# Reading an antibody interface, variant by variant

The target is a polymerase nucleotidyl transferase domain-containing protein from Veillonella: MDLLKKYKNNHIIEKLIENIFLYSRFNNVYLFGSILSNVKINISDIDMLLIYDLFTNDIVHSVDNIKAKLKDITGHEIHLTVLSISELNELRFLEKLNSKYLKIK

The starting antibody Fv, with its heavy (H:) and light (L:) chains each numbered sequentially, is: VH: QVQLVQSGAEVKKPGASVKVSCRASGYTITLRNTSWVRQAPGQGLEWMGWISAFNGGTDYSQKLQGRVTMTTDTSTNTVYMELRTLQSDDTAVYYCARVAAPFTPSLSDVGLDVWGQGTTVTVSS VL: DVVMTQSPLSLPVTLGQPASISCRSSQSLVLSSGNTYLNWFQQGPGQSPRRLIYKGSDRVSGVPDRFSGSGSGTDFTLKISRVEAEDVGVYYCMQVLETPWTFGGGTKVEIK

A model of the two together, with the target as the first chain:
């Protein structure tokens, strides 16, 4: 994707987007942290934000599956922040990232 | 500081309905599901289901499906549980409890972290 | 449904002595992440339950360190290292992996 070329880790980001079917239980998915760097750095972890509207045990199982599958696909540890829509707004999490995030779903 | 306060005891006849209120303070009910749990005299705990105040979504235990309705009122920060077609074996203490699913890596803290004081419902002829 | 089985049903204990409560689930409560989906509760006489342990072993803030949870897979234990008078009541385990959420039958702890 041409829009991703500004990111040094664009090939990893492409893998995350190619596996969008893993995120079907979530309303929105964002990347943040060092994976979005435009300079050459080695990342050890991938930071993701997953947003759901209704808590169920299916959400719990889906989070576990995403973490395991993406570690296998990328070779990196996956740090998942999982919030309801209400929690996202209450904590103002996206605002605190100061536009340093990428929505992939 | 976080607290759930329930409505008072009720005495009902078989075939009637009961509606129990659960008012939350110290947090906004749209942040967490609210679960209901009952305990018959001298017996253990039975999960009844939960409701999300955010979108009204529910999950009811199969045993009670069709007889239970949970609702919310965000303007008063209150959750309600209504049980219809009461029978004597519905005699129990009814608790509301907050579902713990905080934003943590991998949703690792799941459970019932805050409980109301309980509401005794007695069903007798 | 996930069946939760507790033992013993009744546990008389001398003050200052340890207590141990067993809980078994009909299926694993541990997911591939390593997280455990089991809570422990204490219900004092005439009181509502309060949570002591989550994730099988993590103490809730304010719960004394004499309470500890352990176990893996399907077998879990709650221990009280030195029972105090305030520890009397009924203890319940609860699985939180699948709805309906289910409780063990309870263990009544009494001072003898």
């Amino acid at each position: 994707m041409d829009l991703l070329k500004k990111y040094k880790n664009n090939h990893i980001i492409e893998k995350l987007i190619e596996n969008i079917f893993l995120y079907s239980r979530f309303n929105n998915v964002y990347l943040f942290g060092s994976i979005l760097s435009n300079v050459k750095i080695n990342i050890s972890d991938i930071d993701m934000l997953l947003i759901y509207d209704l808590f169920t045990n299916d959400i719990v199982h889906s989070v576990d599956n995403i973490k395991a599958k993406l570690k296998d696909i990328t070779g990196h540890e996956i740090h998942l922040t999982v919030l309801s829509i209400s929690e996202l707004n209450e904590l103002r999490f996206l605002e605190k990232l100061n536009s340093k995030y990428l929505k992939i779903k | 500081q976080v607290q759930l306060v329930q409505s008072g005891a009720e005495v009902k006849k078989p075939g009637a309905s009961v509606k129990v209120s659960c008012r939350a303070s110290g947090y906004t009910i749209t942040l967490r599901n609210t679960s209901w749990v009952r305990q018959a005299p001298g017996q253990g705990l039975e999960w009844m289901g939960w409701i999300s105040a955010f979108n009204g979504g529910t999950d009811y235990s199969q045993k009670l499906q069709g007889r239970v309705t949970m609702t919310t009122d965000t303007s008063t920060n209150t959750v309600y549980m209504e049980l219809r077609t009461l029978q004597s074996d519905d005699t129990a203490v009814y608790y509301c409890a907050r579902v713990a699913a905080p934003f943590t890596p991998s949703l690792s803290d799941v459970g019932l972290d805050v409980w109301g004081q309980g509401t005794t419902v007695t069903v007798s002829s | 449904d996930v069946v939760m089985t507790q033992s013993p049903l009744s546990l008389p204990v001398t003050l200052g002595q340890p207590a141990s409560i067993s809980c078994r689930s009909s299926q694993s409560l541990v997911l591939s992440s390593g997280n455990t989906y089991l809570n422990w509760f204490q219900q004092g006489p005439g009181q509502s339950p309060r949570r002591l342990i989550y994730k099988g072993s993590d103490r809730v803030s304010g719960v004394p360190d004499r309470f500890s949870g352990s176990g893996s897979g399907t077998d879990f234990t709650l221990k009280i290292s030195r029972v105090e008078a305030e520890d009397v009541g009924v203890y319940y385990c609860m699985q939180v992996l699948e709805t309906p959420w289910t409780f063990g039958g309870g263990t009544k702890v009494e001072i003898k």

All structures and binding effects here are computed, so treat them as plausible estimates that no experiment has checked.

## 1. H:Asn55 and L:Leu31

Do alanine in place of H:Asn55 and isoleucine in place of L:Leu31 improve predicted recognition of the target? No, it worsens greatly. H:Asn55 only grazes the target's Asp53 and Leu54, while L:Leu31 rests against its His61 and Asp64. The variant cannot be placed reliably on the target, so we have no new contacts to read and cannot apportion blame. The starting design remains our template, the best so far.

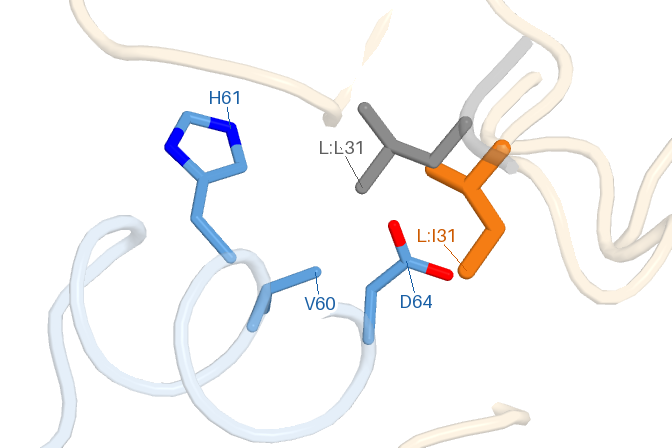
Isoleucine in place of L:Leu31 near Val60, His61 and Asp64, with the old side chain gray, the new one orange and target residues blue. In every panel, a dashed line is a polar contact in that particular model; the text counts only contacts that most of the models share.

## 2. H:Asn33

If we put leucine in place of H:Asn33, does the modelled binder hold on differently? Yes, its hold loosens. Asparagine hydrogen-bonds to the backbone of the target's Phe55. Leucine can lean on that residue but has no polar group, and H:Val99 loses its own Phe55 contact. The hydrogen bond seems worth more than the added packing, and the template stands.

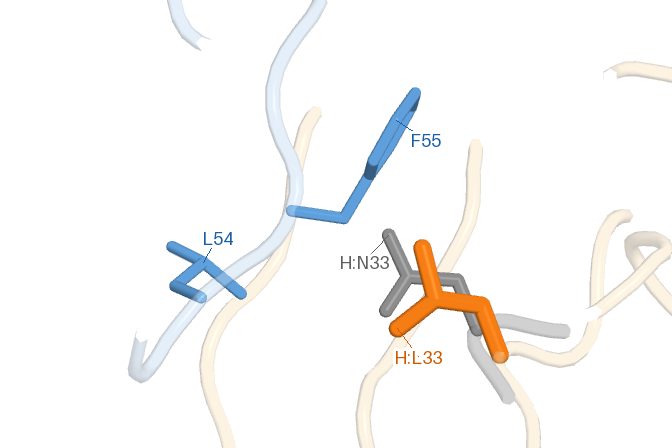
Leucine in place of H:Asn33, with the target's Leu54 and Phe55.

## 3. L:Tyr37

Is the variant with glycine in place of L:Tyr37 predicted to bind more strongly? No, far more weakly. The tyrosine covers the target's Val60, which glycine cannot reach, and L:Leu31 and L:Glu98 both lose contact with the target's His61. The ring probably supports its neighbours as well as burying a hydrophobic spot. We keep tyrosine.

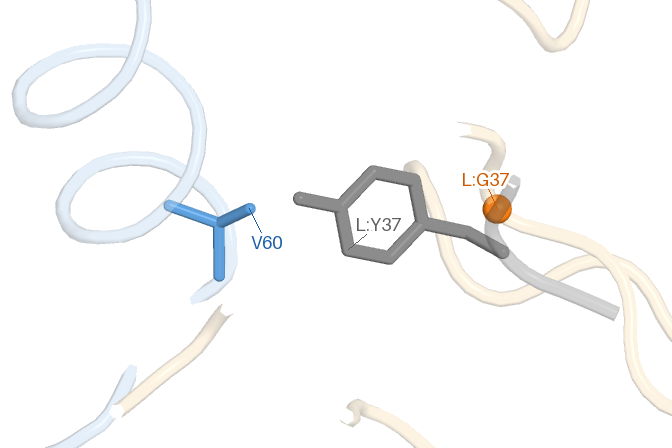
Glycine in place of L:Tyr37, with the target's Val60.

## 4. H:Ser108

Does tryptophan in place of H:Ser108 weaken or strengthen predicted binding? It strengthens it. This CDR-H3 serine makes no lasting contact, whereas tryptophan reaches the target's Val60, Val63 and Val82. H:Leu107 gives up Val82, but L:Tyr37 gains a hydrogen bond to the target's Asp64. A broad ring plausibly suits this valine patch, where helix meets strand. The variant becomes the template.

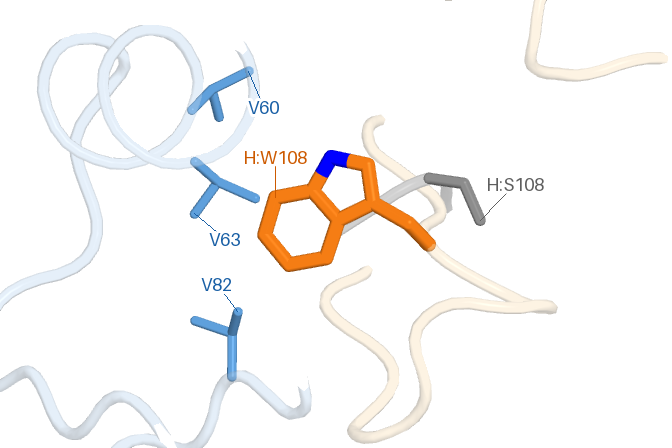
Tryptophan in place of H:Ser108, with the target's Val60, Val63 and Val82.

## 5. H:Asn33 and L:Leu97

What is the verdict on phenylalanine in place of H:Asn33 with glutamine in place of L:Leu97? Highly detrimental, by prediction. Phenylalanine lies against the target's Leu54 and Phe55 but forfeits the hydrogen bond, and H:Val99 and H:Ala101 lose Phe55. Glutamine keeps the backbone hydrogen bonds to the target's Asn57 and His61, yet no longer packs against His61. Either could be costly, and neither is kept.

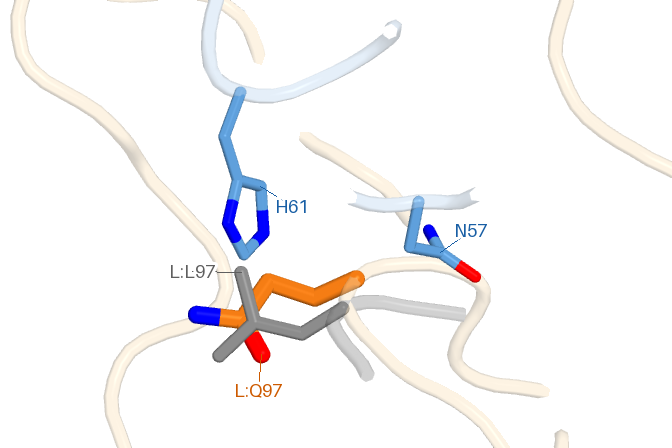
Glutamine in place of L:Leu97, with the target's Asn57 and His61.

## 6. H:Arg32 and H:Phe54

How would you summarise lysine in place of H:Arg32 with tyrosine in place of H:Phe54? Enhanced binding is predicted. Lysine preserves the salt bridge to the target's Glu87, and tyrosine sits against Asp53 and Ile85 as phenylalanine does. Elsewhere, H:Phe103 picks up the target's Val63. Such similar contacts do not tell us which replacement helps. Both enter the template.

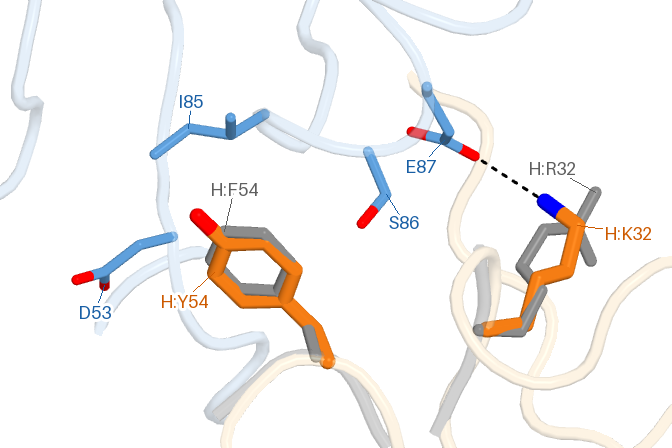
Lysine in place of H:Arg32 and tyrosine in place of H:Phe54, with the target's Asp53, Ile85, Ser86 and Glu87.

## 7. H:Thr28 and H:Pro102

Do serine in place of H:Thr28 and alanine in place of H:Pro102 improve modelled recognition? Yes, they do. Neither position touches the target consistently, before or after, and H:Pro105 even loses the target's Leu80, so contacts do not explain the gain. Removing a proline might let CDR-H3 settle differently, but that is conjecture. Both are carried forward.

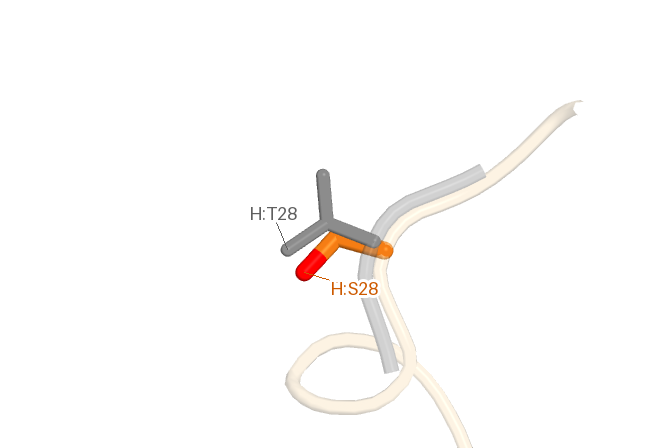
Serine in place of H:Thr28, with no target residue near enough to draw.

## 8. L:Leu31

With serine in place of L:Leu31, is the predicted hold any different? Yes, it slackens. Serine gains a hydrogen bond to the target's Asp64 but gives up leucine's contact with His61, and L:Ser32 loses its backbone bond to Asp64. The new bond apparently cannot make up for leucine's fit against this helix. Leucine stays.

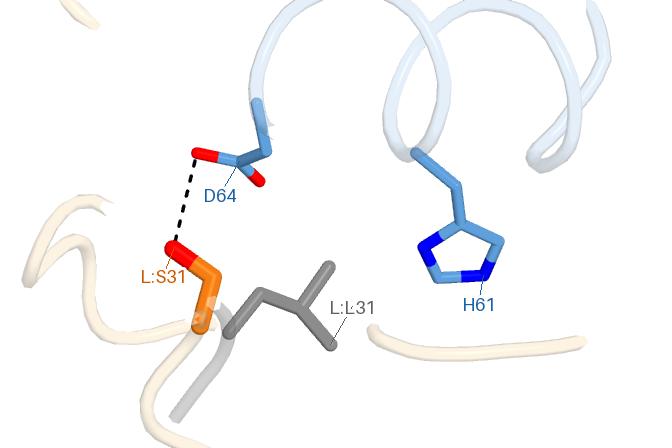
Serine in place of L:Leu31, with the target's His61 and Asp64.

## 9. H:Trp108 and L:Leu31

Should we expect stronger binding from isoleucine in place of H:Trp108 and tyrosine in place of L:Leu31? No, it appears weaker. In the current template, tryptophan lies against the target's Val63, Lys67 and Leu80; isoleucine holds none of them. Tyrosine retains the target's His61 and Asp64, although L:Leu97 stops packing against His61. The missing tryptophan is a likely cause, but is not isolated here. The template is unchanged.

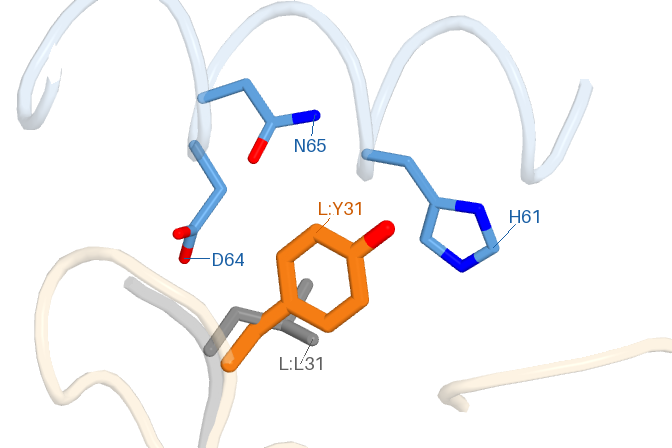
Tyrosine in place of L:Leu31, with the target's His61, Asp64 and Asn65.

## 10. H:Val99 and L:Leu97

Do methionine in place of H:Val99 and tyrosine in place of L:Leu97 weaken or strengthen computed binding? They weaken it. Methionine still meets the target's Phe55, and tyrosine keeps leucine's contacts with Asn57 and His61. The losses lie elsewhere: H:Asn33 lets go of Phe55, and H:Lys32 loses its salt bridge to the target's Glu87. Added bulk may displace CDR-H1, so we keep the template.

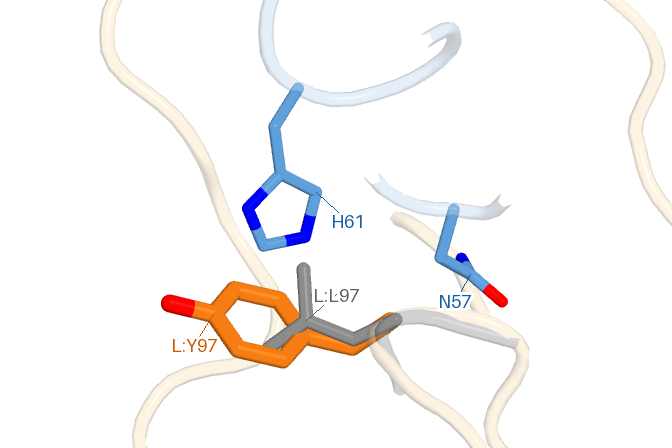
Tyrosine in place of L:Leu97, with the target's Asn57 and His61.

## 11. H:Trp108 and L:Leu31

And the verdict on glutamine in place of H:Trp108 with tyrosine in place of L:Leu31? Detrimental in the prediction. Glutamine merely brushes the target's Lys67, abandoning Val63 and Leu80. Tyrosine again keeps the target's His61 and Asp64 while L:Leu97 loses its packing. Neither isoleucine nor glutamine reproduces tryptophan's reach, though the accompanying tyrosine may share the blame both times. Neither replacement is adopted.

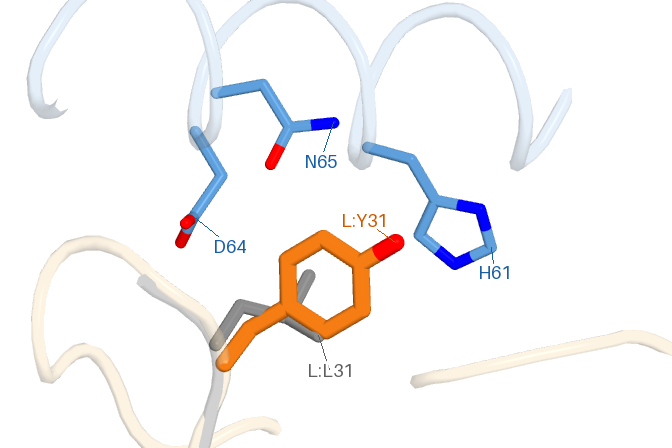
Tyrosine in place of L:Leu31, shown with the target's His61, Asp64 and Asn65.

## 12. L:Ser32

What does threonine in place of L:Ser32 amount to? Essentially unaltered predicted binding. The hydrogen bond to the target's Asp64 uses the binder's backbone, so it survives. Threonine adds a contact with the target's Ala68 while L:Ser33 loses one with Lys67, perhaps an even trade. The template keeps serine.

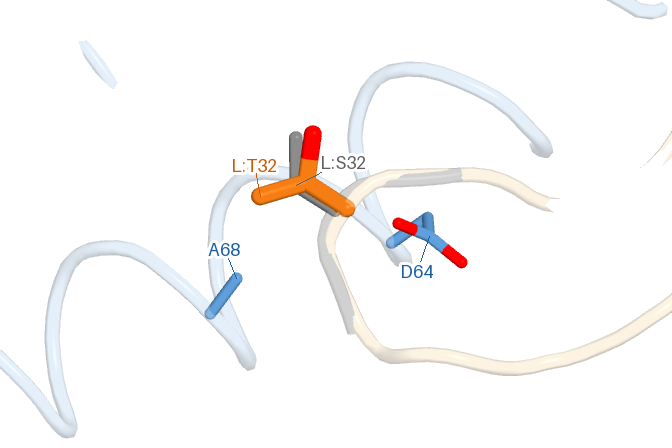
Threonine in place of L:Ser32, with the target's Asp64 and Ala68.

## 13. H:Asn55 and L:Ser32

Do valine in place of H:Asn55 and aspartate in place of L:Ser32 improve predicted recognition? No, it is about the same. Valine settles against the target's Asp53 and Leu54, where asparagine only skims Leu54. Aspartate keeps the backbone bond to the target's Asp64 despite their like charges. Both sites may be tolerant, or the effects may cancel. The template stands.

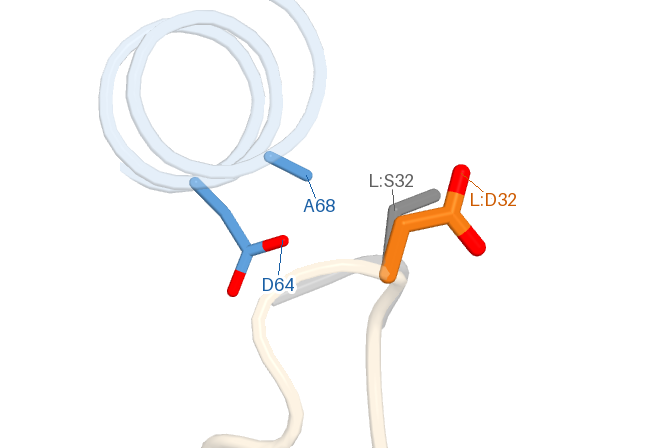
Aspartate in place of L:Ser32, with the target's Asp64 and Ala68.

## 14. H:Leu31 and H:Phe103

If we put arginine in place of H:Leu31 and leucine in place of H:Phe103, does the modelled grip change? Yes, it weakens. Arginine forms a salt bridge with the target's Glu90 but surrenders the packing against Ser86 and Glu87. At H:103, leucine keeps its packing and backbone bond with the target's Val82 but misses Val60 and Val63. Lost packing at either site may outweigh the new charge pair. Neither is retained.

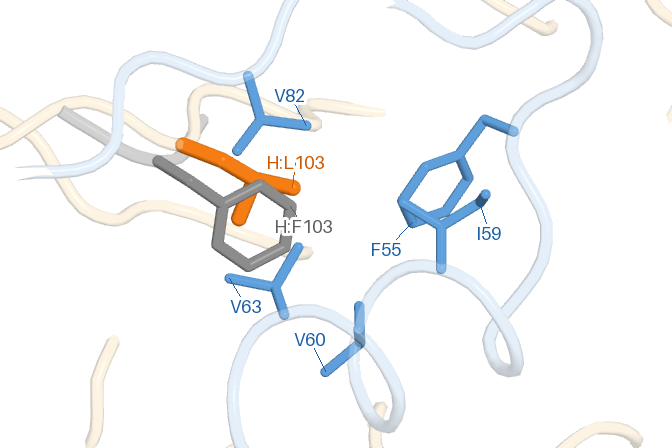
Leucine in place of H:Phe103, with the target's Phe55, Ile59, Val60, Val63 and Val82.

## 15. H:Phe103

Is serine in place of H:Phe103 predicted to bind more strongly? No, more weakly. Serine touches the target's Thr81 and Val82 but loses Val60, Val63 and the backbone bond to Val82. H:Trp108 picks up Val60 and Val82 and releases Lys67, evidently without compensating. As with leucine, the smaller side chain seems unable to span the patch. Phenylalanine stays.

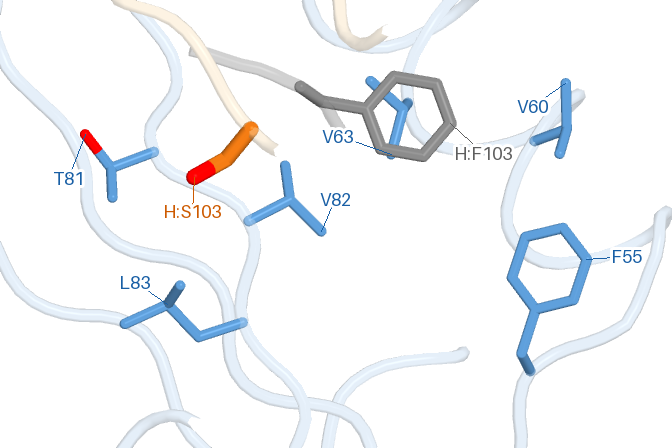
Serine in place of H:Phe103, with the target's Phe55, Val60, Val63, Thr81, Val82 and Leu83.

## What the target wants

The best design is variant 7, predicted to bind far better than the start, with a confidently modelled interface. It carries H:Ser28, H:Lys32, H:Tyr54, H:Ala102 and H:Trp108: VH: QVQLVQSGAEVKKPGASVKVSCRASGYSITLKNTSWVRQAPGQGLEWMGWISAYNGGTDYSQKLQGRVTMTTDTSTNTVYMELRTLQSDDTAVYYCARVAAAFTPSLWDVGLDVWGQGTTVTVSS VL: DVVMTQSPLSLPVTLGQPASISCRSSQSLVLSSGNTYLNWFQQGPGQSPRRLIYKGSDRVSGVPDRFSGSGSGTDFTLKISRVEAEDVGVYYCMQVLETPWTFGGGTKVEIK

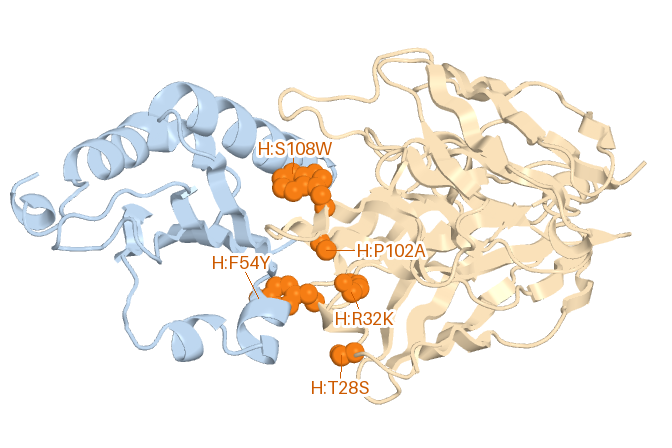
The final complex, with the target pale blue, the binder pale orange and the side chains that differ from the start as orange spheres.

The predictions favor large aromatics over the target's hydrophobic patch of Val60, Val63, Leu80 and Val82, supplied by H:Phe103, H:Trp108 and L:Tyr37. Around the target's Phe55, they favor a hydrogen-bonding asparagine at H:33, with compact H:Val99 and H:Ala101 and aromatic H:Trp50 providing the packing. The best design also meets the target's Glu87 with a positive charge at H:32 and a leucine at H:31, and its Asp53 and Ile85 with an aromatic ring at H:54.

Along the target's Asn57, His61 and Asp64, the predictions favor leucines at L:31 and L:97 amid light-chain hydrogen bonds, many made by the backbone. L:32 appears to allow some choice of side chain.

They argue against shrinking the central aromatics, putting a hydrophobic residue at H:33, or trading well-fitted packing for a lone hydrogen bond or salt bridge.